The target is a thioesterase from Pseudomonadota, or possibly one domain of it: MKFSLPQKKVFLHSSNITVNWGDMDALGHVNNTMYFRYMETARVNWLNSLGIKLGENNQSFIIVNAFCEFLAPLTYPQTLEIKTFISKMGNTSIDISHDLEIEDQDQKPNLIANGFVTCVWFDFKENKSASLPTVLTDLFRNLK

The starting design is a 63-residue minibinder: DMTLKELLERFLKRNGREAFAEQNRQFLENHGKPPELRRRAEEATVDEFVEMLVENGILKEEQ

Structure prediction before any mutation:
């Protein structure tokens, strides 16, 4: 489609996340803020799969922009599959997108939300942004 | 190279105070900090949150 040529987004990881009854608000739908928590969990799961421990050596990602498009309501009991993609990598930053899907009655995936986040690798001991871990830069060197 | 204050100000400008408060709360929760500190972080300005992180040994003081 467009300018958002995050069409060059590359699949990284998939996480299954269970919706809890307590995640719903009084209207019977998952509160929108919970979508960001699910996406964060998916990112943490992905980074763990690469051996990257957030906070280790006083380094972690800082979110500098986050967006979610809410396409369909989410309710308990449902299990989300959250797919994580990269669309852009700089020296200290990475643009991540997420597709949040559930299976319908026909076992076909339905997209219920999509998200976008810009993350900056940060060194808390030095109080400045830092180069991305080499595991990430090596992983993405051949993705263009 | 950007400091945490600069990054947080950017986030606040682009995403608004409610998103900023939630991010601060999640950050402290992920660091195992107690509910009182998490609630304080939700109400904090950028400067106050940075100072909280310095006071708690998470962030090196600027300058």
């Amino acid at each position: 489609m467009k300018f958002s040529l995050p069409q060059k987004k590359v699949f990284l990881h998939s996480s299954n996340i269970t919706v809890n009854w307590g995640d719903m608000d009084a209207l019977g739908h998952v509160n929108n803020t919970m979508y960001f928590r699910y996406m964060e969990t998916a990112r943490v799961n992905w980074l763990n799969s690469l051996g990257i421990k957030l906070g280790e050596n006083n380094q972690s990602f800082i979110i500098v922009n986050a967006f979610c498009e809410f396409l369909a309501p989410l309710t308990y009991p449902q299990t989300l599959e959250i797919k994580t993609f990269i669309s852009k990598m700089g020296n200290t930053s990475i643009d991540i997108s997420h597709d949040l899907e559930i299976e319908d009655q026909d076992q076909k995936p339905n997209l219920i939300a999509n998200g976008f986040v810009t993350c900056v690798w940060f060194d808390f001991k030095e109080n400045k942004s830092a180069s991305l871990p080499t595991v990430l830069t090596d992983l993405f060197r051949n993705l263009k | 190279d950007m400091t945490l204050k600069e990054l947080l100000e950017r986030f606040l400008k682009r995403n608004g105070r409610e998103a900023f408060a939630e991010q601060n709360r999640q950050f402290l929760e992920n660091h195992g900090k107690p509910p009182e500190l998490r609630r304080r972080a939700e109400e904090a300005t950028v400067d106050e949150f940075v100072e909280m992180l310095v006071e708690n040994g998470i962030l090196k003081e600027e300058q």

The site spans a target strand carrying I62, I63, V64, N65 and A66, a stretch from F122 to S129, and a helix bearing F36, R37 and E40. The binder meets it with helix 1, helix 2 and the loops at both ends of its chain. All structures and outcomes here are computed, and none has been tested by experiment. Each round makes substitutions in the binder and compares the result with the incumbent, the best design so far.

## Round 1: L59I

With L59I, predicted affinity is far lower, and the starting design remains the incumbent. L59, in the binder's C-terminal loop, lies against target F122, F124 and N127. Isoleucine is the same size but branches closer to the backbone, which may spoil that fit. The variant cannot be placed reliably on the target, so its contacts are unknown.

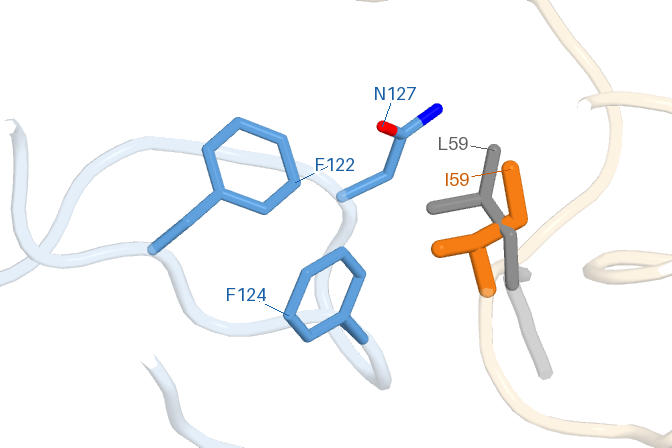
L59I with target F122, F124 and N127; in the close-ups, the old side chain is gray, the new one orange and target residues blue. The close-ups each come from a single predicted structure, whose polar contacts are dashed; the description keeps to bonds found in a majority of the models.

## Round 2: L7V and I58K

The calculation strongly disfavors L7V with I58K, and both are dropped. L7 in helix 1 contacts target I62, V64, V120 and F122, while the binder's loop residue I58 rests on target F124. Valine shortens the first side chain, and lysine brings a charge to the second. Either could disrupt hydrophobic packing, but they are not tested separately, and no dependable binding geometry emerges.

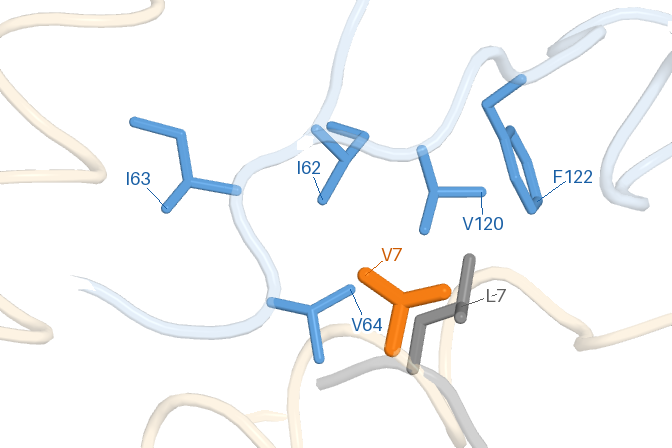
L7V with target I62, I63, V64, V120 and F122.

## Round 3: E62P

E62P scores about level with the incumbent and is not kept. Binder E62, in the terminal loop, only grazes target N127, as does proline. Elsewhere, binder N15 gains packing against target N65. Removing a charge and stiffening the backbone seem to matter little at this edge of the interface.

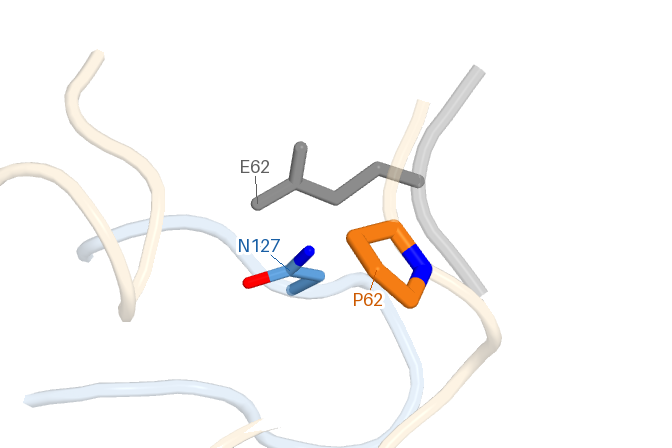
E62P with target N127.

## Round 4: E62R

Predicted affinity is essentially unchanged by E62R, so the incumbent stays. Arginine lies more fully against target N127 than glutamate does, and binder Q23 adds packing with target I63. Even with the charge reversed, the extra contact brings no evident benefit.

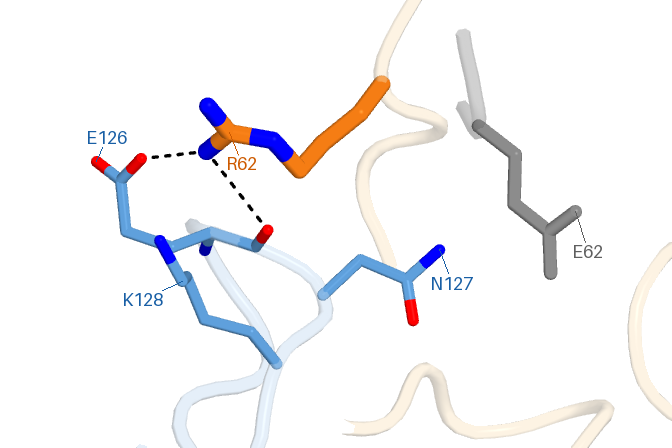
E62R with target E126, N127 and K128.

## Round 5: Q23R

The calculation has no preference for Q23R, which is set aside. Q23 in helix 2 hydrogen-bonds to the backbone of target I63, whereas arginine only brushes target I62 and I63. The salt bridge from binder K60 to target E126 also disappears. Neither polar contact appears indispensable in this design.

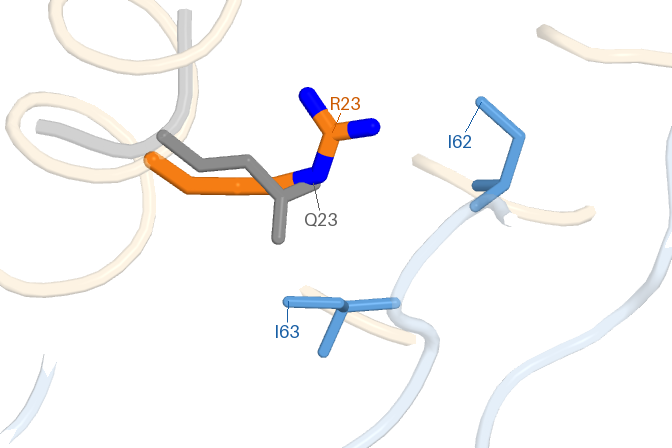
Q23R with target I62 and I63.

## Round 6: A19L and N30T

The modelled interaction gets stronger with A19L and N30T, and this variant becomes the incumbent. Both sit in helix 2. A19 has no lasting contact with the target, but the longer leucine reaches target F36. Threonine keeps the hydrogen bond that N30 makes to target E40 and adds packing against target L54.

Binder L4, E18 and Q26 also gain contact with target F124, T33 and E40, respectively. Binder M2 loses its hydrogen bonding to target S129, and L7 leaves target V120. Added nonpolar contact is a plausible reason for the gain, but the credit cannot be divided between the substitutions.

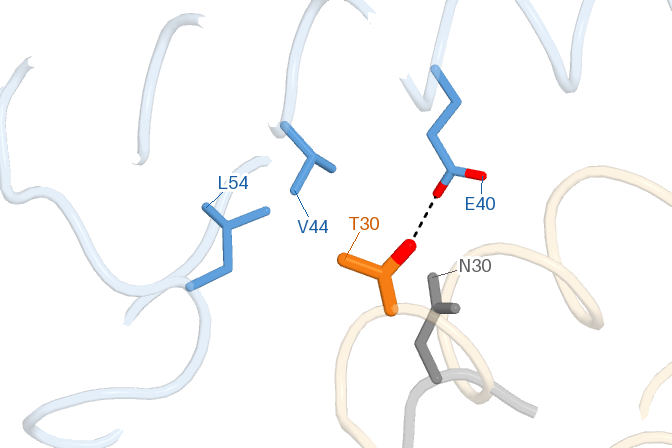
N30T with target E40, V44 and L54.

## Round 7: E18I

E18I scores below the incumbent and is discarded. E18 in helix 2 lies against target T33, which isoleucine hardly reaches. The position may be largely exposed to water, where a polar side chain is more suitable than a hydrophobic one with little to bury itself against.

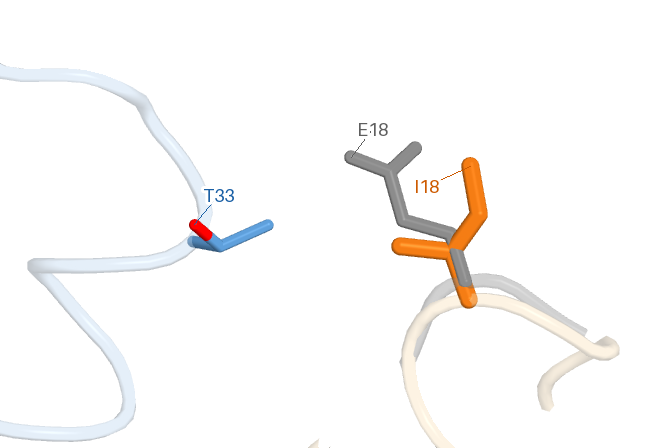
E18I with target T33.

## Round 8: H31F

H31F is favored by the calculation and joins the incumbent. H31 in helix 2 contacts target L54 and hydrogen-bonds to target S60. Phenylalanine gives up both and settles against target G55 and F124. A nonpolar ring probably suits this surface, since glycine leaves room for close approach and F124 offers an aromatic partner.

The backbone of binder I58 also gains a hydrogen bond to target N58. The predicted gain comes despite binder F11 and N15 losing their contacts with target N65, and binder Q26 its packing with target R37.

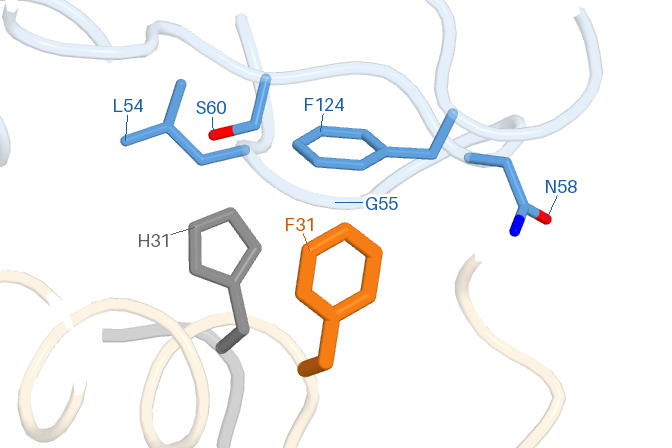
H31F with target L54, G55, N58, S60 and F124.

## Round 9: F27I

Predicted affinity is much higher with F27I, which is carried forward. The old and new side chains, in helix 2, both contact target I62 and F124. Elsewhere, binder F11 regains target N65, and binder I58 loses its hydrogen bond to target N58. These contacts alone do not explain so large a gain. A smaller aliphatic side chain may fit better, especially with the ring of binder F31 now one helical turn away and sharing target F124.

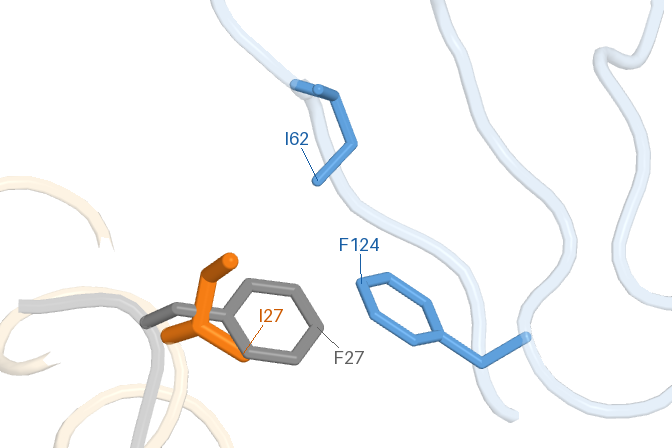
F27I with target I62 and F124.

## Round 10: P35E

P35E leaves the modelled interaction about as strong as before and is not adopted. Neither residue at this helix 3 position makes sustained contact with the target, which probably explains the indifference. Binder E22 gains packing against target R37 without evident effect.

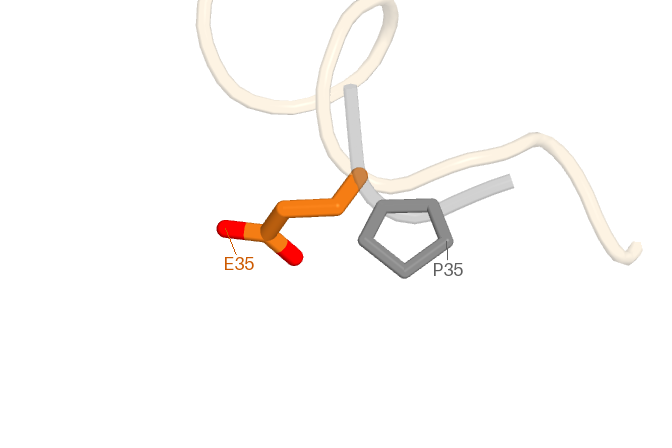
P35E, with no target residue close enough to be drawn.

## Round 11: L19K

L19K scores on a par with the incumbent, and leucine stays. Lysine preserves the packing against target F36 and adds a hydrogen bond to the backbone of target A66. Its hydrocarbon stem can apparently stand in for leucine. The new bond may only repay the cost of drawing a charged group away from water.

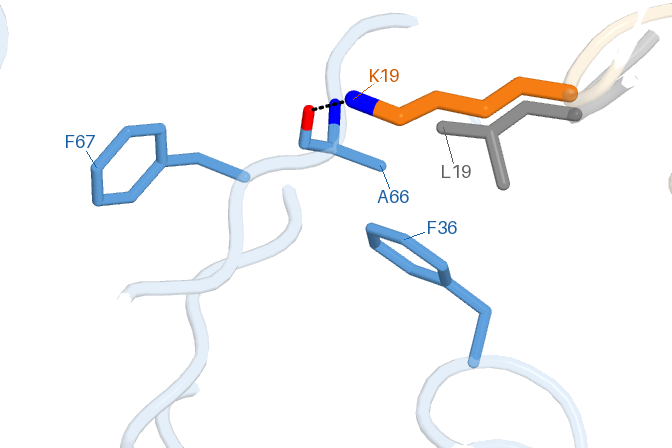
L19K with target F36, A66 and F67.

## Round 12: Q23H and T30N

Together, Q23H and T30N make little difference to predicted affinity, and neither is kept. Like glutamine, histidine lies against target I63 and hydrogen-bonds to its backbone. Asparagine retains the contact T30 has with target L54 and adds a hydrogen bond to target S60.

Binder E22 gains packing with target R37, but binder F11 loses target N65, and binder E29 nears the similarly charged target E40. The return to asparagine suggests that threonine is not essential, although the paired changes could offset each other.

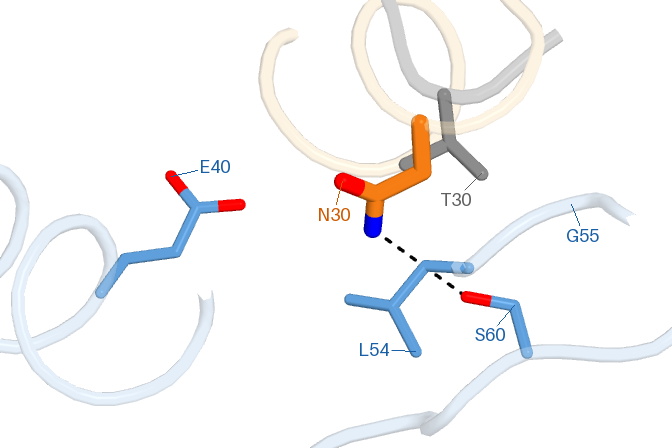
T30N with target E40, L54, G55 and S60.

## Round 13: T3Q

The calculation treats T3Q and the incumbent about equally, so threonine remains. Both side chains, in the N-terminal loop, rest against target N127. That contact seems to accept either a short or a longer polar residue.

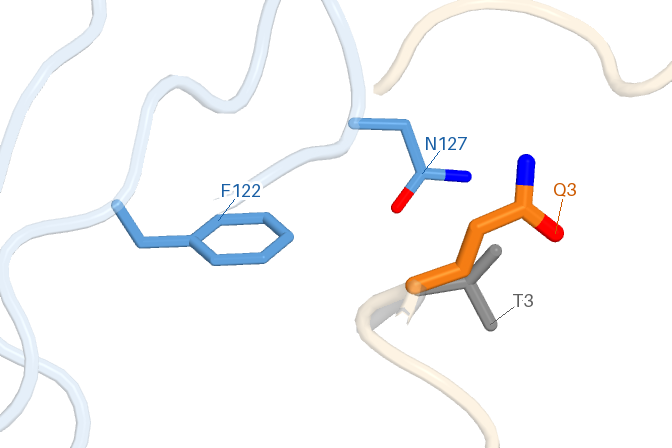
T3Q with target F122 and N127.

## Round 14: Q23A

The modelled interaction gets weaker with Q23A, and the substitution is rejected. Alanine loses both the packing against target I63 and the hydrogen bond to its backbone. Binder L4 also loses target I62, while binder E22 gains packing with target R37 and binder E29 approaches target E40.

Arginine is tolerated here in the starting design without the hydrogen bond, so that bond alone is an unlikely explanation. Glutamine, histidine and arginine all reach the target strand, which suggests that alanine is simply too short.

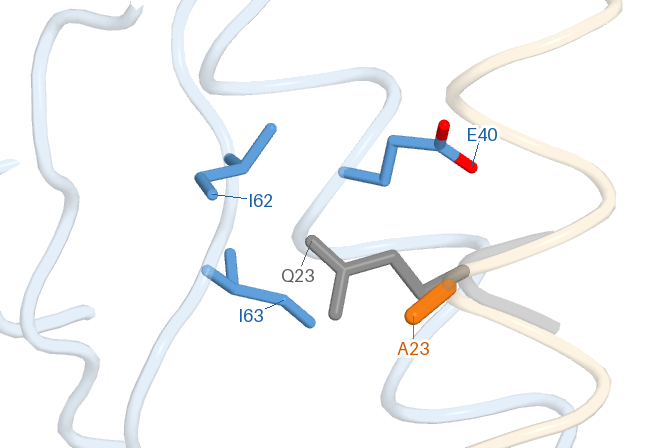
Q23A with target E40, I62 and I63.

## Round 15: N15H

Predicted affinity holds roughly steady with N15H, and the incumbent stands. N15 in helix 1 hydrogen-bonds to the backbone of target A66. Histidine keeps that bond, adds another to target N65 and lies against both residues. Binder R14 also bonds to target N65, and binder E22 packs against target R37. These additions may be offset as binder F11 loses target N65 and binder E29 nears the negative charge of target E40.

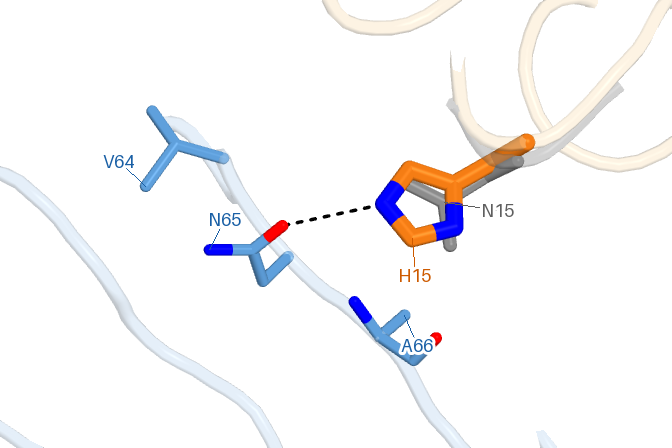
N15H with target V64, N65 and A66.

## Round 16: E18Q

E18Q is neither favored nor disfavored by the calculation and is not retained. In this incumbent, E18 only skims target T33, and glutamine does the same. Alongside E18I, the result suggests that polarity or side-chain shape matters more here than negative charge.

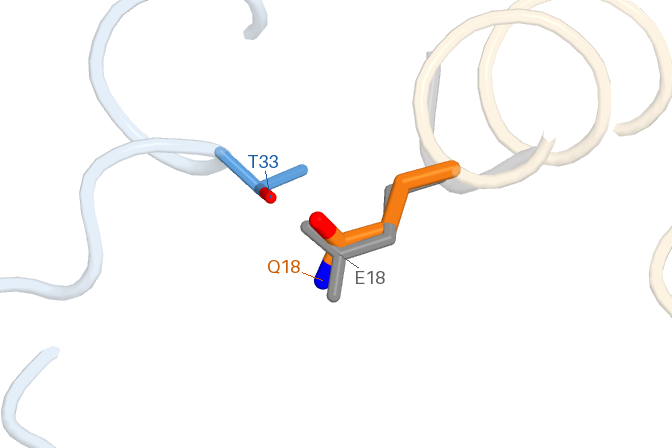
E18Q with target T33.

## Round 17: Q26A

Q26A scores about the same as the incumbent, which keeps its glutamine. Q26 in helix 2 rests on target E40, and alanine is left with only slight contact. This packing appears to contribute little, in contrast to position 23, where the same truncation is disfavored.

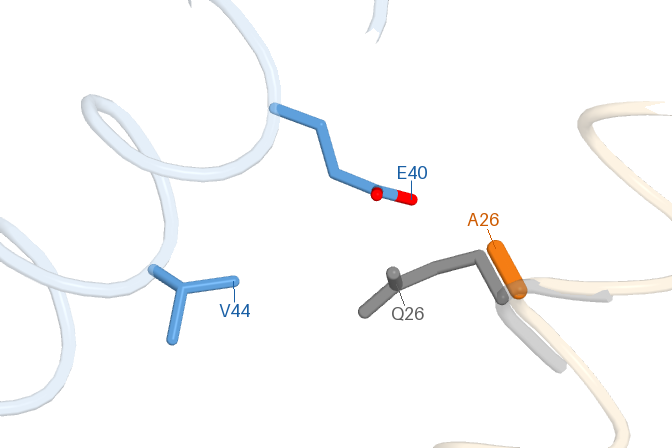
Q26A with target E40 and V44.

## Round 18: I27L

With I27L, the modelled interaction is about equally strong, and isoleucine stays. Leucine keeps the contact with target I62 but loses target F124. Since both isomers serve, the earlier gain over phenylalanine probably reflects size and aliphatic character more than a particular branching pattern.

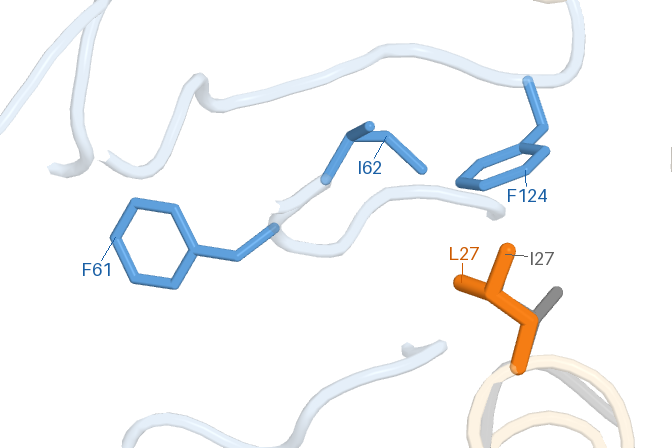
I27L with target F61, I62 and F124.

## Round 19: R38Q and E62P

R38Q with E62P leaves predicted affinity nearly where it was, and neither is adopted. Binder position 38, in helix 3, has no persistent target contact as arginine or glutamine. At binder position 62, proline again only grazes target N127, as glutamate does. Both positions appear peripheral to binding.

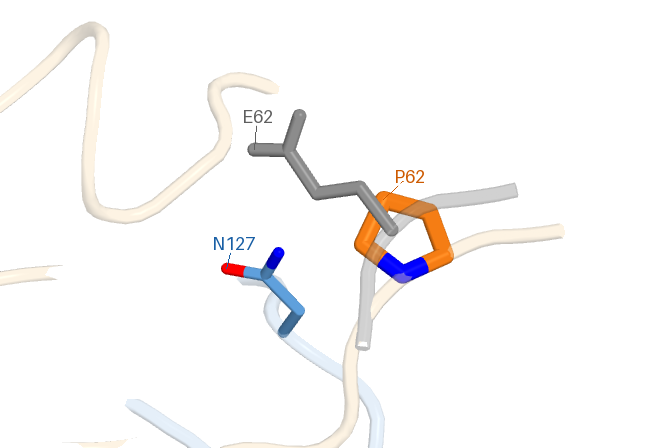
E62P with target N127.

## The resulting design

The best design overall comes from round 9 and carries A19L, F27I, N30T and H31F. It scores far above the starting design, and its interface is predicted with confidence.

Its sequence is: DMTLKELLERFLKRNGRELFAEQNRQILETFGKPPELRRRAEEATVDEFVEMLVENGILKEEQ

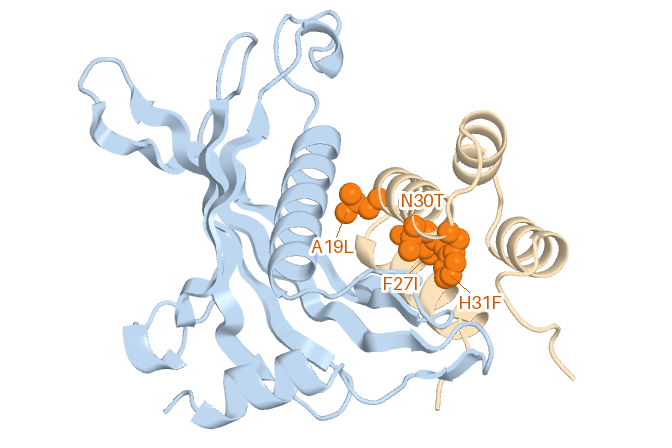
The whole final complex, with the target pale blue, the binder pale orange and side chains that differ from the start as orange spheres.

## What this target wants from a binder

The predictions favor well-fitted nonpolar side chains around target I62, F122 and F124. The clearest preferences are isoleucine or leucine at binder position 27 and phenylalanine at 31. Binder L4, L7, I58 and L59 cover the same patch, and F11 extends the packing along target I63 to N65. Leucine at 59 is strongly favored over isoleucine. L7 and I58 are best preserved too, although they are tested only together.

Around that core, the calculation favors a side chain at binder position 23 long enough to reach target I63. Leucine or lysine at 19 can cover target F36, threonine or asparagine at 30 can meet target L54, and asparagine or histidine at 15 can bond to the backbone of target A66. Position 18 does better with a polar residue, while 3, 26, 35, 38 and 62 tolerate the changes tried.

The predictions argue against L59I, the pairing of L7V with I58K, phenylalanine at 27, alanine at 23 and isoleucine at 18. Extra hydrogen bonds around the rim bring no clear gain in predicted affinity, so the fit of the hydrophobic core deserves attention first.